# Fitting a minibinder to archaeal ribosomal protein S19e

How can a small protein grip a surface that is both positively charged and greasy? This site on the archaeal 30S ribosomal protein S19e mixes lysines and arginines with aromatic and small nonpolar side chains. A binder must displace water from the nonpolar patches while leaving the charged groups solvated or suitably paired.

Target sequence: MKQELSDQQIKAAILGKLKNRGCWGARYAPLDSLVRWLSKKIRRNGKRIRKLVNQLVNDGYVLLHKKGATISLNPKKSKEIIEYIKRF

Starting minibinder, 92 residues: NELSSDEKENLLLSRVMKAIYEAAGEGEEAIRAKMREVASGGEFSSLSEDDIQFTLDTAAVNVLYHAADNLEYYPDPKAAKELAAVLRKILQ

Predicted complex (target, then binder):
């Protein structure tokens, strides 16, 4: 049986790691480091992870800062983010 | 009784940020060594190297952008600029 994560599960992992690090608003995580960490954990190409990050930005769940070098959770979406992590 | 992995990672984050501020002015090699010294504490022995490295990077990023962008927290602007330059090197 092949263990392949869905796009929603990968997004939940991104949100969950940022949440567990407390990276809301002005508390940043390094985007390259986050992608590297997740790509090793799920053995997935970083290009797909970056695509899913961009979808989370477009949906308003995450914020990019410092010309895209850093990422944080959007605190205005905290309830939706927590529910997303729970579901997936 | 024992902290969860997430709680240990957050404790590590806090301690590394404090250690970076305390080692400000000591140069790149000293700051790298201090960050690793903090991470070698026994309470972090259950964390994977990938989790530790991500936490160290996160600590460095937040001190970098706090020190460079917010002088209220760091009252000596010359020292803040020097620390920011070191942290940019560390994050490369």
């Amino acid at each position: 049986m092949k263990q392949e994560l869905s796009d929603q599960q990968i997004k939940a992992a991104i949100l969950g790691k940022l949440k567990n690090r407390g990276c809301w608003g002005a508390r940043y995580a390094p985007l390259d480091s986050l992608v590297r960490w997740l790509s090793k954990k799920i053995r997935r190409n970083g290009k797909r992870i970056r695509k899913l990050v961009n979808q989370l930005v477009n949906d308003g769940y995450v914020l990019l800062h410092k010309k895209g070098a850093t990422i944080s959770l959007n605190p205005k979406k905290s309830k939706e983010i927590i529910e997303y992590i729970k579901r997936f | 009784n024992e902290l969860s992995s997430d709680e240990k990672e957050n404790l590590l984050l806090s301690r590394v940020m404090k250690a970076i501020y305390e080692a400000a002015g000591e140069g790149e090699e000293a700051i790298r060594a201090k960050m690793r010294e903090v991470a070698s504490g026994g309470e972090f022995s259950s964390l994977s190297e990938d989790d530790i490295q991500f936490t160290l990077d996160t600590a460095a990023v937040n001190v970098l952008y706090h020190a460079a962008d917010n002088l209220e927290y760091y009252p000596d602007p010359k020292a803040a600029k020097e620390l920011a330059a070191v942290l940019r090197k560390i994050l490369q």

All structures and binding outcomes here are computed predictions, not measurements.

The binder meets the target through helices 1 and 3. Each design is compared with its parent, the best design so far. Target residues are always marked as such, and all others belong to the binder.

## Glu9→Ser + Asn62→Val + Tyr65→Gln

In the model, do these mutations tighten or loosen the complex?

Result: They loosen the modelled complex greatly, and the parent stays. In the parent, Glu9 in helix 1 forms salt bridges with target Lys17 and Arg21. In helix 3, Asn62 hydrogen-bonds to the backbone of target Tyr28, and Tyr65 rests against target Tyr28, Lys66 and Thr70. The variant cannot be placed reliably on the target. Losing both a charge and an aromatic ring may be responsible, but no single mutation can be blamed.

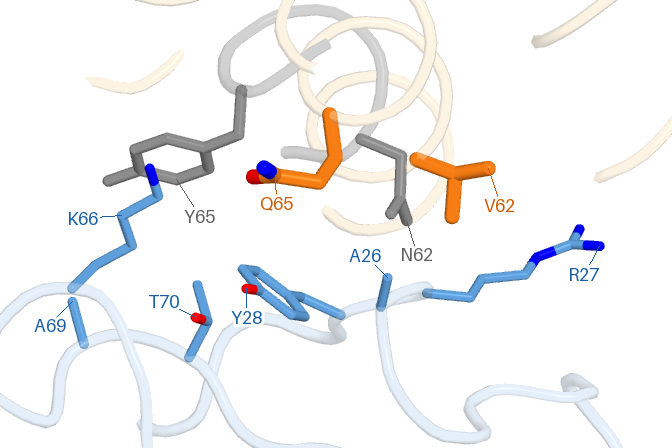
Tyr65→Gln and Asn62→Val near target Arg27, Tyr28, Lys66 and Thr70, with old side chains gray, new ones orange and target residues blue. Here and below, any dashes link polar atoms that lie close in one sampled model; the text counts only contacts that most of the models share.

## Glu29→Ser

True or false: Glu29→Ser weakens predicted binding.

Result: False; predicted binding barely shifts, and the parent is kept. Neither side chain at this helix 2 position keeps in contact with the target, which probably explains the tie.

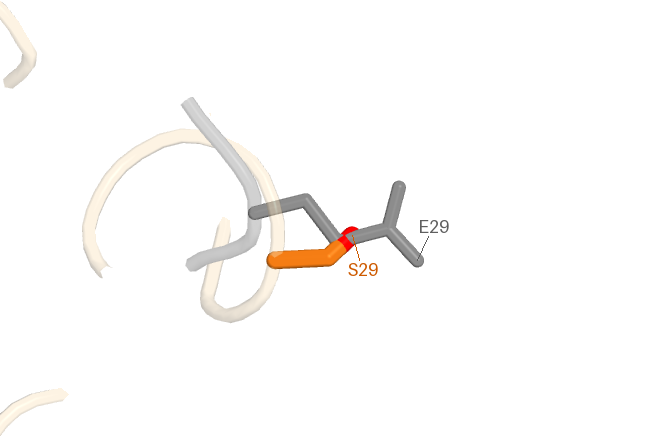
Glu29→Ser, with no target residue close enough to draw.

## Thr58→Val

True or false: the Thr58→Val design is expected to outperform the parent.

Result: True, it is predicted to bind far better and becomes the parent. Thr58 in helix 3 only grazes target Cys23, Tyr28, Ala29 and Pro30. Valine settles against target Ala29, as Val61 now does too, while Asp57 gains contact with target Pro30. Replacing a hydroxyl with a methyl preserves the branched shape and probably makes this largely nonpolar spot easier to bury.

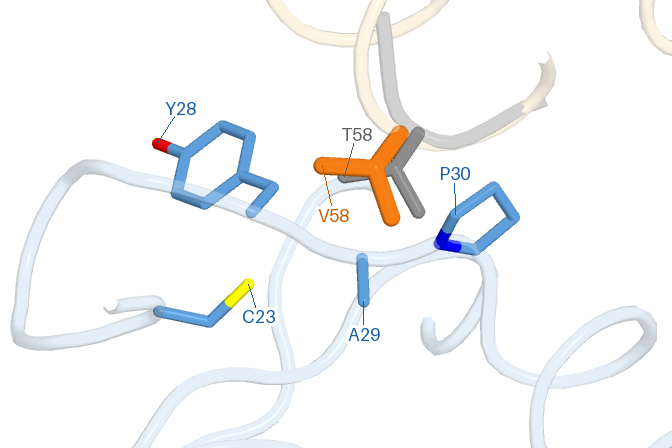
Thr58→Val beside target Cys23, Tyr28, Ala29 and Pro30.

## Asn62→Gln

Does Asn62→Gln tighten or loosen the computed complex?

Result: Neither; predicted binding is about the same, and Asn62 stays. The longer amide keeps the hydrogen bond to the backbone of target Tyr28 but no longer lies against target Arg27. The contacts just gained by Asp57 and Val61 disappear, as does a hydrogen bond from His66 to the backbone of target Ala26. The contacts do not explain why these losses cost so little.

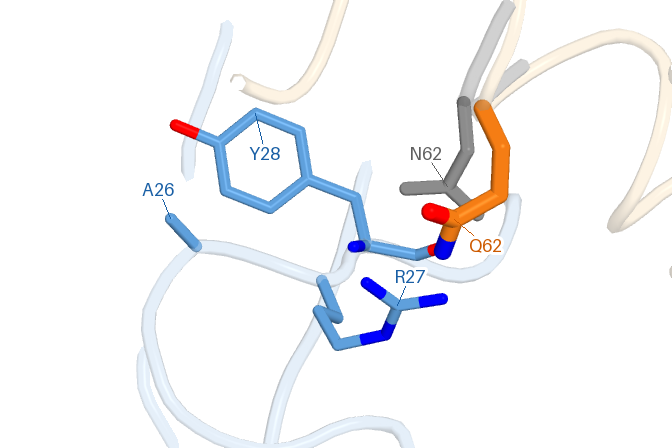
Asn62→Gln beside target Ala26, Arg27 and Tyr28.

## Phe54→Ala

True or false: Phe54→Ala makes a weaker binder in the model.

Result: True, predicted binding is far weaker, and Phe54 is retained. Its ring projects from helix 3 against target Lys17, Arg21, Ser33, Leu34 and Trp37. With alanine, no dependable binding arrangement emerges. The ring probably anchors the interface by covering nonpolar surface, including the hydrocarbon stems of the basic residues, that a methyl cannot reach.

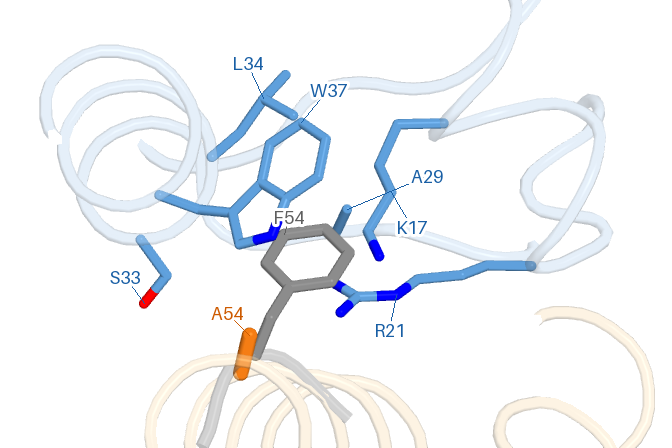
Phe54→Ala among target Lys17, Arg21, Ser33, Leu34 and Trp37.

## Asp6→Leu + Asn10→Thr + Asp51→Thr

True or false: this combination would beat the parent in predicted binding.

Result: False, it falls far short in the model and is dropped. In helix 1, Leu6 still touches target Asn20 but lacks the hydrogen bonds that Asp6 makes to target Asn20 and Arg21. Thr10 keeps a hydrogen bond to target Arg21 but loses the one to the backbone of target Asn20. In helix 3, Thr51 gives up a salt bridge to target Lys17 and a hydrogen bond to target Trp37. The thinner polar network probably explains the decline, though each mutation's share is unknown.

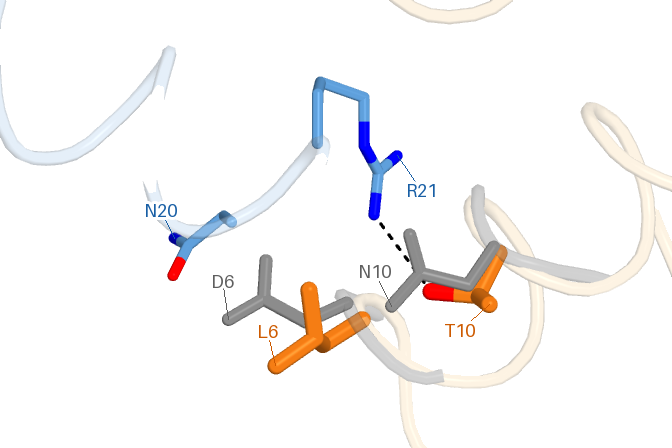
Asp6→Leu and Asn10→Thr beside target Asn20 and Arg21.

## Met17→Gln

In the model, does Met17→Gln tighten or loosen the complex?

Result: It loosens the modelled complex, so methionine stays. Neither residue at this helix 1 position touches the target consistently. Yet Asp57 and Val61 lose their respective contacts with target Pro30 and Ala29, and Asn62 loses its hydrogen bond to target Tyr28. Methionine may help position helix 3 through packing that polar glutamine cannot supply.

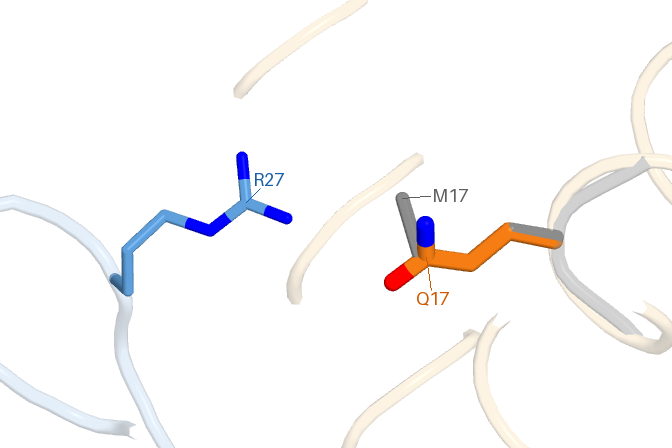
Met17→Gln with target Arg27.

## Asp51→Phe + Asp57→Glu + Asn62→Asp

True or false: these mutations weaken predicted binding.

Result: True, predicted binding is much weaker, and the parent stands. In the parent's helix 3, Asp51 pairs with target Lys17 and Trp37, Asp57 meets target Pro30 and Ser33, and Asn62 meets target Arg27 and Tyr28. The variant's placement is too uncertain to assign new contacts. Trading a salt bridge for a bulky ring is a plausible cause, but the other mutations may contribute.

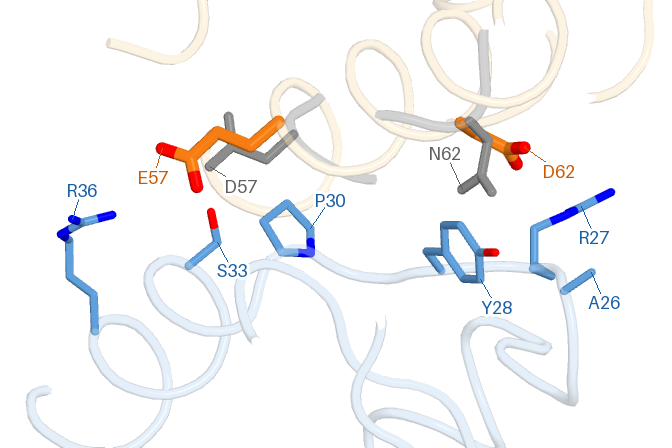
Asp57→Glu and Asn62→Asp, laid onto the parent's pose, near target Arg27, Tyr28, Pro30, Ser33 and Arg36.

## Val58→Tyr

True or false: the Val58→Tyr design is expected to outperform the parent.

Result: False, it is predicted to bind far worse, and valine remains. Where valine touches target Ala29, tyrosine spreads across target Arg21, Cys23, Tyr28, Ala29 and Pro30, hydrogen-bonding to target Arg27 and the backbone of target Arg21. Thr55 also gains a hydrogen bond to target Arg21. However, Asn10 loses its bond to that arginine, Asp6 loses packing against target Asn20, and Asp57 leaves target Pro30. The large ring seems to win its contacts by disturbing the surrounding fit.

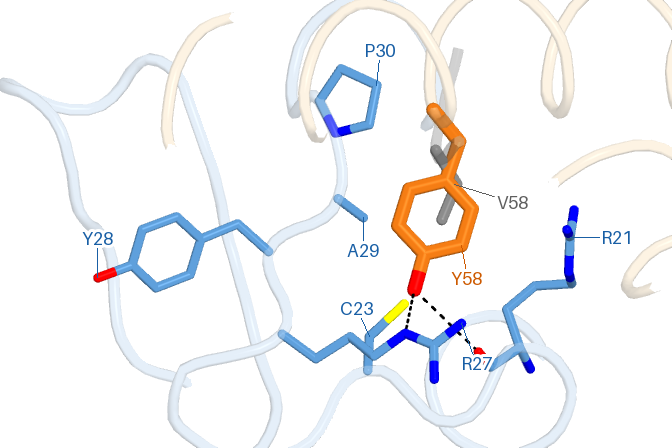
Val58→Tyr among target Arg21, Cys23, Arg27, Tyr28, Ala29 and Pro30.

## Asp51→Glu

Does Asp51→Glu tighten or loosen the computed complex?

Result: It loosens the computed complex and is not kept. Aspartate makes a salt bridge with target Lys17 and a hydrogen bond with target Trp37, whereas glutamate merely brushes them. The charge is identical, so the extra methylene probably carries the carboxylate out of position.

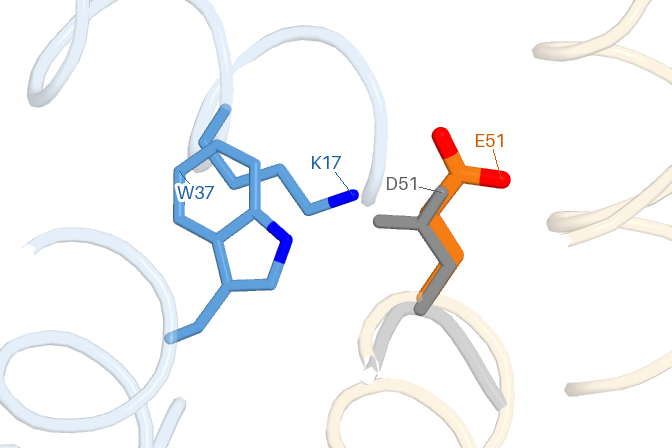
Asp51→Glu beside target Lys17 and Trp37.

## Asp50→Gly

True or false: Asp50→Gly makes a weaker binder in the model.

Result: False; predicted binding hardly changes, and Asp50 stays. Glycine removes a salt bridge from helix 3 to target Lys40, leaving only a faint contact with target Trp37. That ion pair may be worth little more than the interactions with water that it replaces.

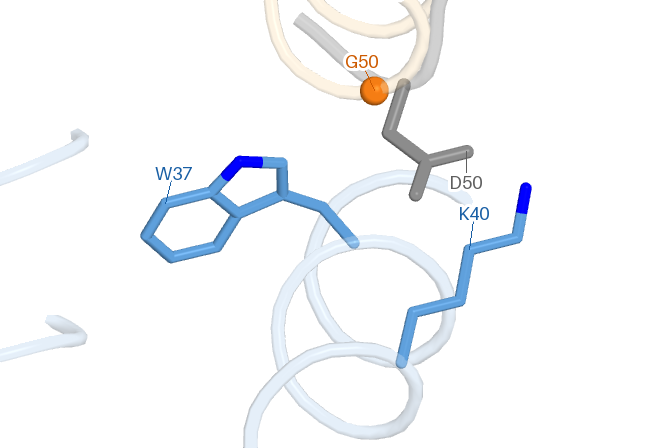
Asp50→Gly near target Trp37 and Lys40.

## Asp6→Asn

True or false: Asp6→Asn would beat the parent in predicted binding.

Result: True, it binds better in the model and becomes the parent. Asn6 still lies against target Asn20 and keeps the backbone hydrogen bond with target Arg21. It exchanges a hydrogen bond to target Asn20 for a new one to target Arg21. The neutral amide may suit the local geometry better, even though charge alone would favor aspartate.

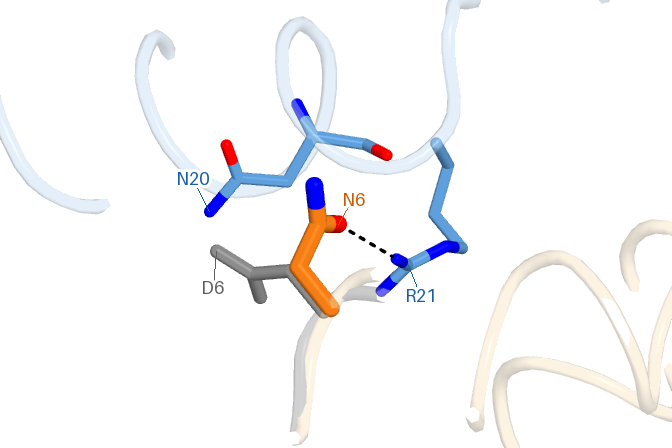
Asp6→Asn beside target Asn20 and Arg21.

## Glu9→Met

In the model, does Glu9→Met tighten or loosen the complex?

Result: It loosens the modelled complex, so Glu9 remains. Methionine preserves packing against target Arg21 but cannot form glutamate's salt bridges with target Lys17 and Arg21. A long side chain without the charge appears insufficient.

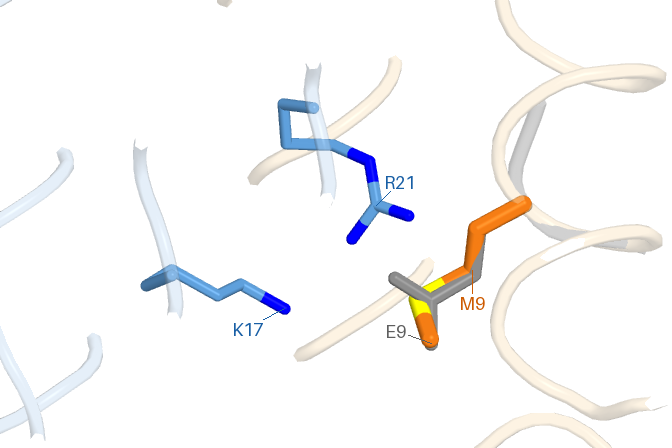
Glu9→Met beside target Lys17 and Arg21.

## Leu47→Ile + Val61→Ala + Leu71→Pro

True or false: these mutations weaken predicted binding.

Result: False, predicted binding strengthens, and all three are carried forward. Loop positions 47 and 71 have no lasting target contact before or after. In helix 3, Val61 touches target Tyr28, Ala29 and Pro30, while alanine reaches only the proline. Asp57 loses contact with target Pro30, but Asp69 gains a salt bridge to target Lys66. The smaller side chain or the altered loops may let the helix settle differently, but their effects cannot be separated.

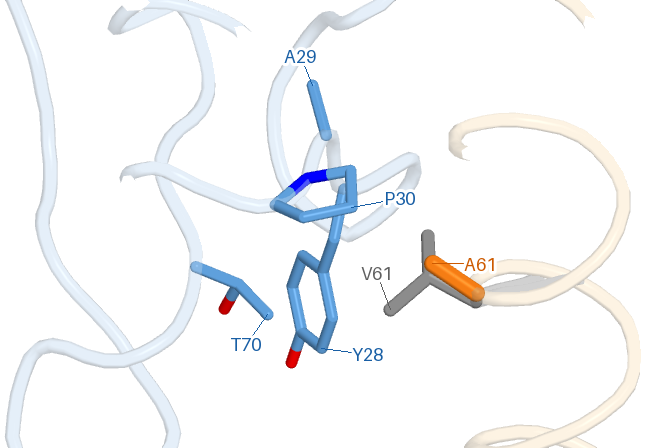
Val61→Ala near target Tyr28, Ala29, Pro30 and Thr70.

## Thr55→Leu

True or false: the Thr55→Leu design is expected to outperform the parent.

Result: False, it is predicted to bind far worse and is discarded. Thr55 in helix 3 only skims target Arg21, whereas leucine presses against it. Meanwhile Glu9 loses its salt bridge to target Lys17, and Asn10 its hydrogen bond to the backbone of target Asn20. The added bulk probably disrupts the neighboring polar network.

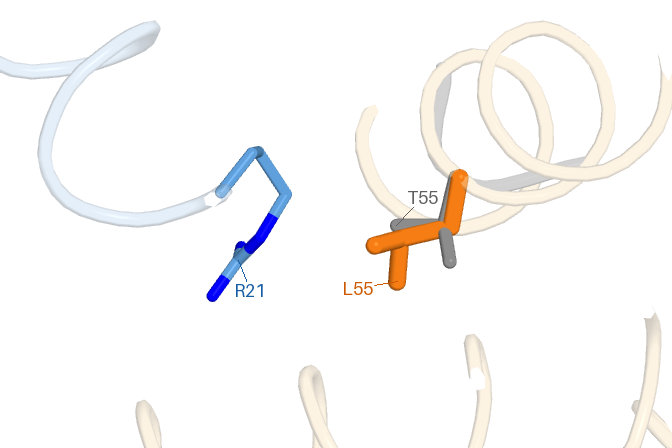
Thr55→Leu beside target Arg21.

## Glu9→Asp

Does Glu9→Asp tighten or loosen the computed complex?

Result: It loosens the computed complex, and the parent stays. Aspartate retains the packing and salt bridge with target Arg21 but loses target Lys17. Hydrogen bonds from Asn6 to target Arg21 and from Asn10 to target Asn20 also disappear. Taken with the methionine design, this suggests that position 9 needs both charge and reach.

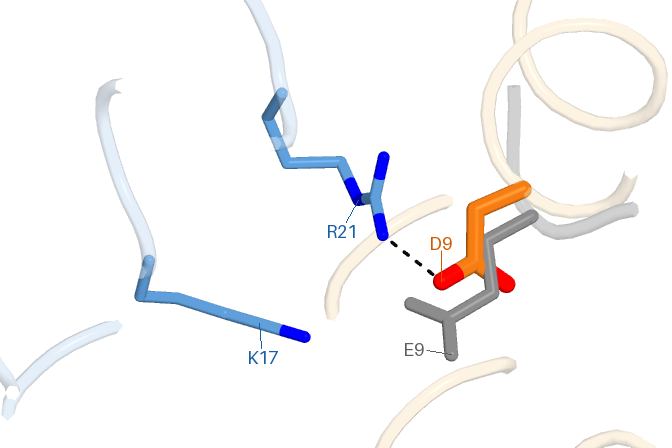
Glu9→Asp beside target Lys17 and Arg21.

## What this target wants from a binder

The best design carries Asp6→Asn + Leu47→Ile + Thr58→Val + Val61→Ala + Leu71→Pro. Its interface is modelled with confidence, and it is predicted to bind far better than the starting design.

Final sequence: NELSSNEKENLLLSRVMKAIYEAAGEGEEAIRAKMREVASGGEFSSISEDDIQFTLDVAAANVLYHAADNPEYYPDPKAAKELAAVLRKILQ

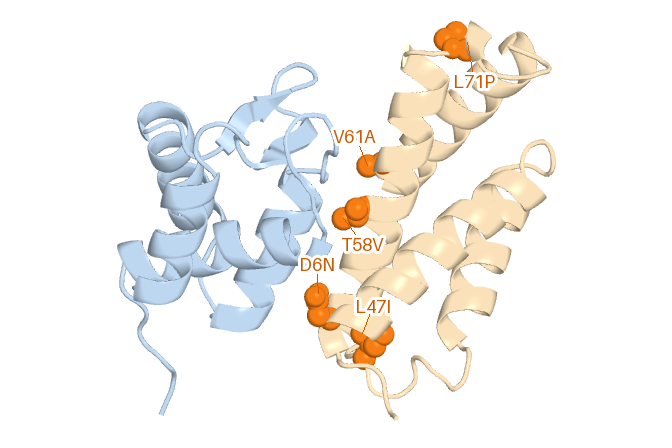
The whole final complex, with the target pale blue, the binder pale orange and side chains that differ from the start as orange spheres.

The predictions favor an aromatic anchor, Phe54, against target Leu34 and Trp37, and a compact nonpolar residue, Val58, against target Ala29. Around these they favor acids of particular lengths: Glu9 to span target Lys17 and Arg21, and the shorter Asp51 to meet target Lys17 and Trp37. Neutral amides at 6 and 10 complete the network at target Asn20 and Arg21.

Asp57, Ala61, Tyr65 and Asp69 extend the modelled interface from target Ser33 and Arg36 to target Lys66, though none is tested alone. Positions 29, 50 and 62 tolerate the single mutations tried.

The predictions argue against removing the ring at 54, adding bulk at 55 or 58, neutralizing or resizing Glu9, lengthening Asp51, and replacing Met17 with a polar residue. They favor side chains that fit without disturbing their neighbors over larger ones that simply touch more of the target.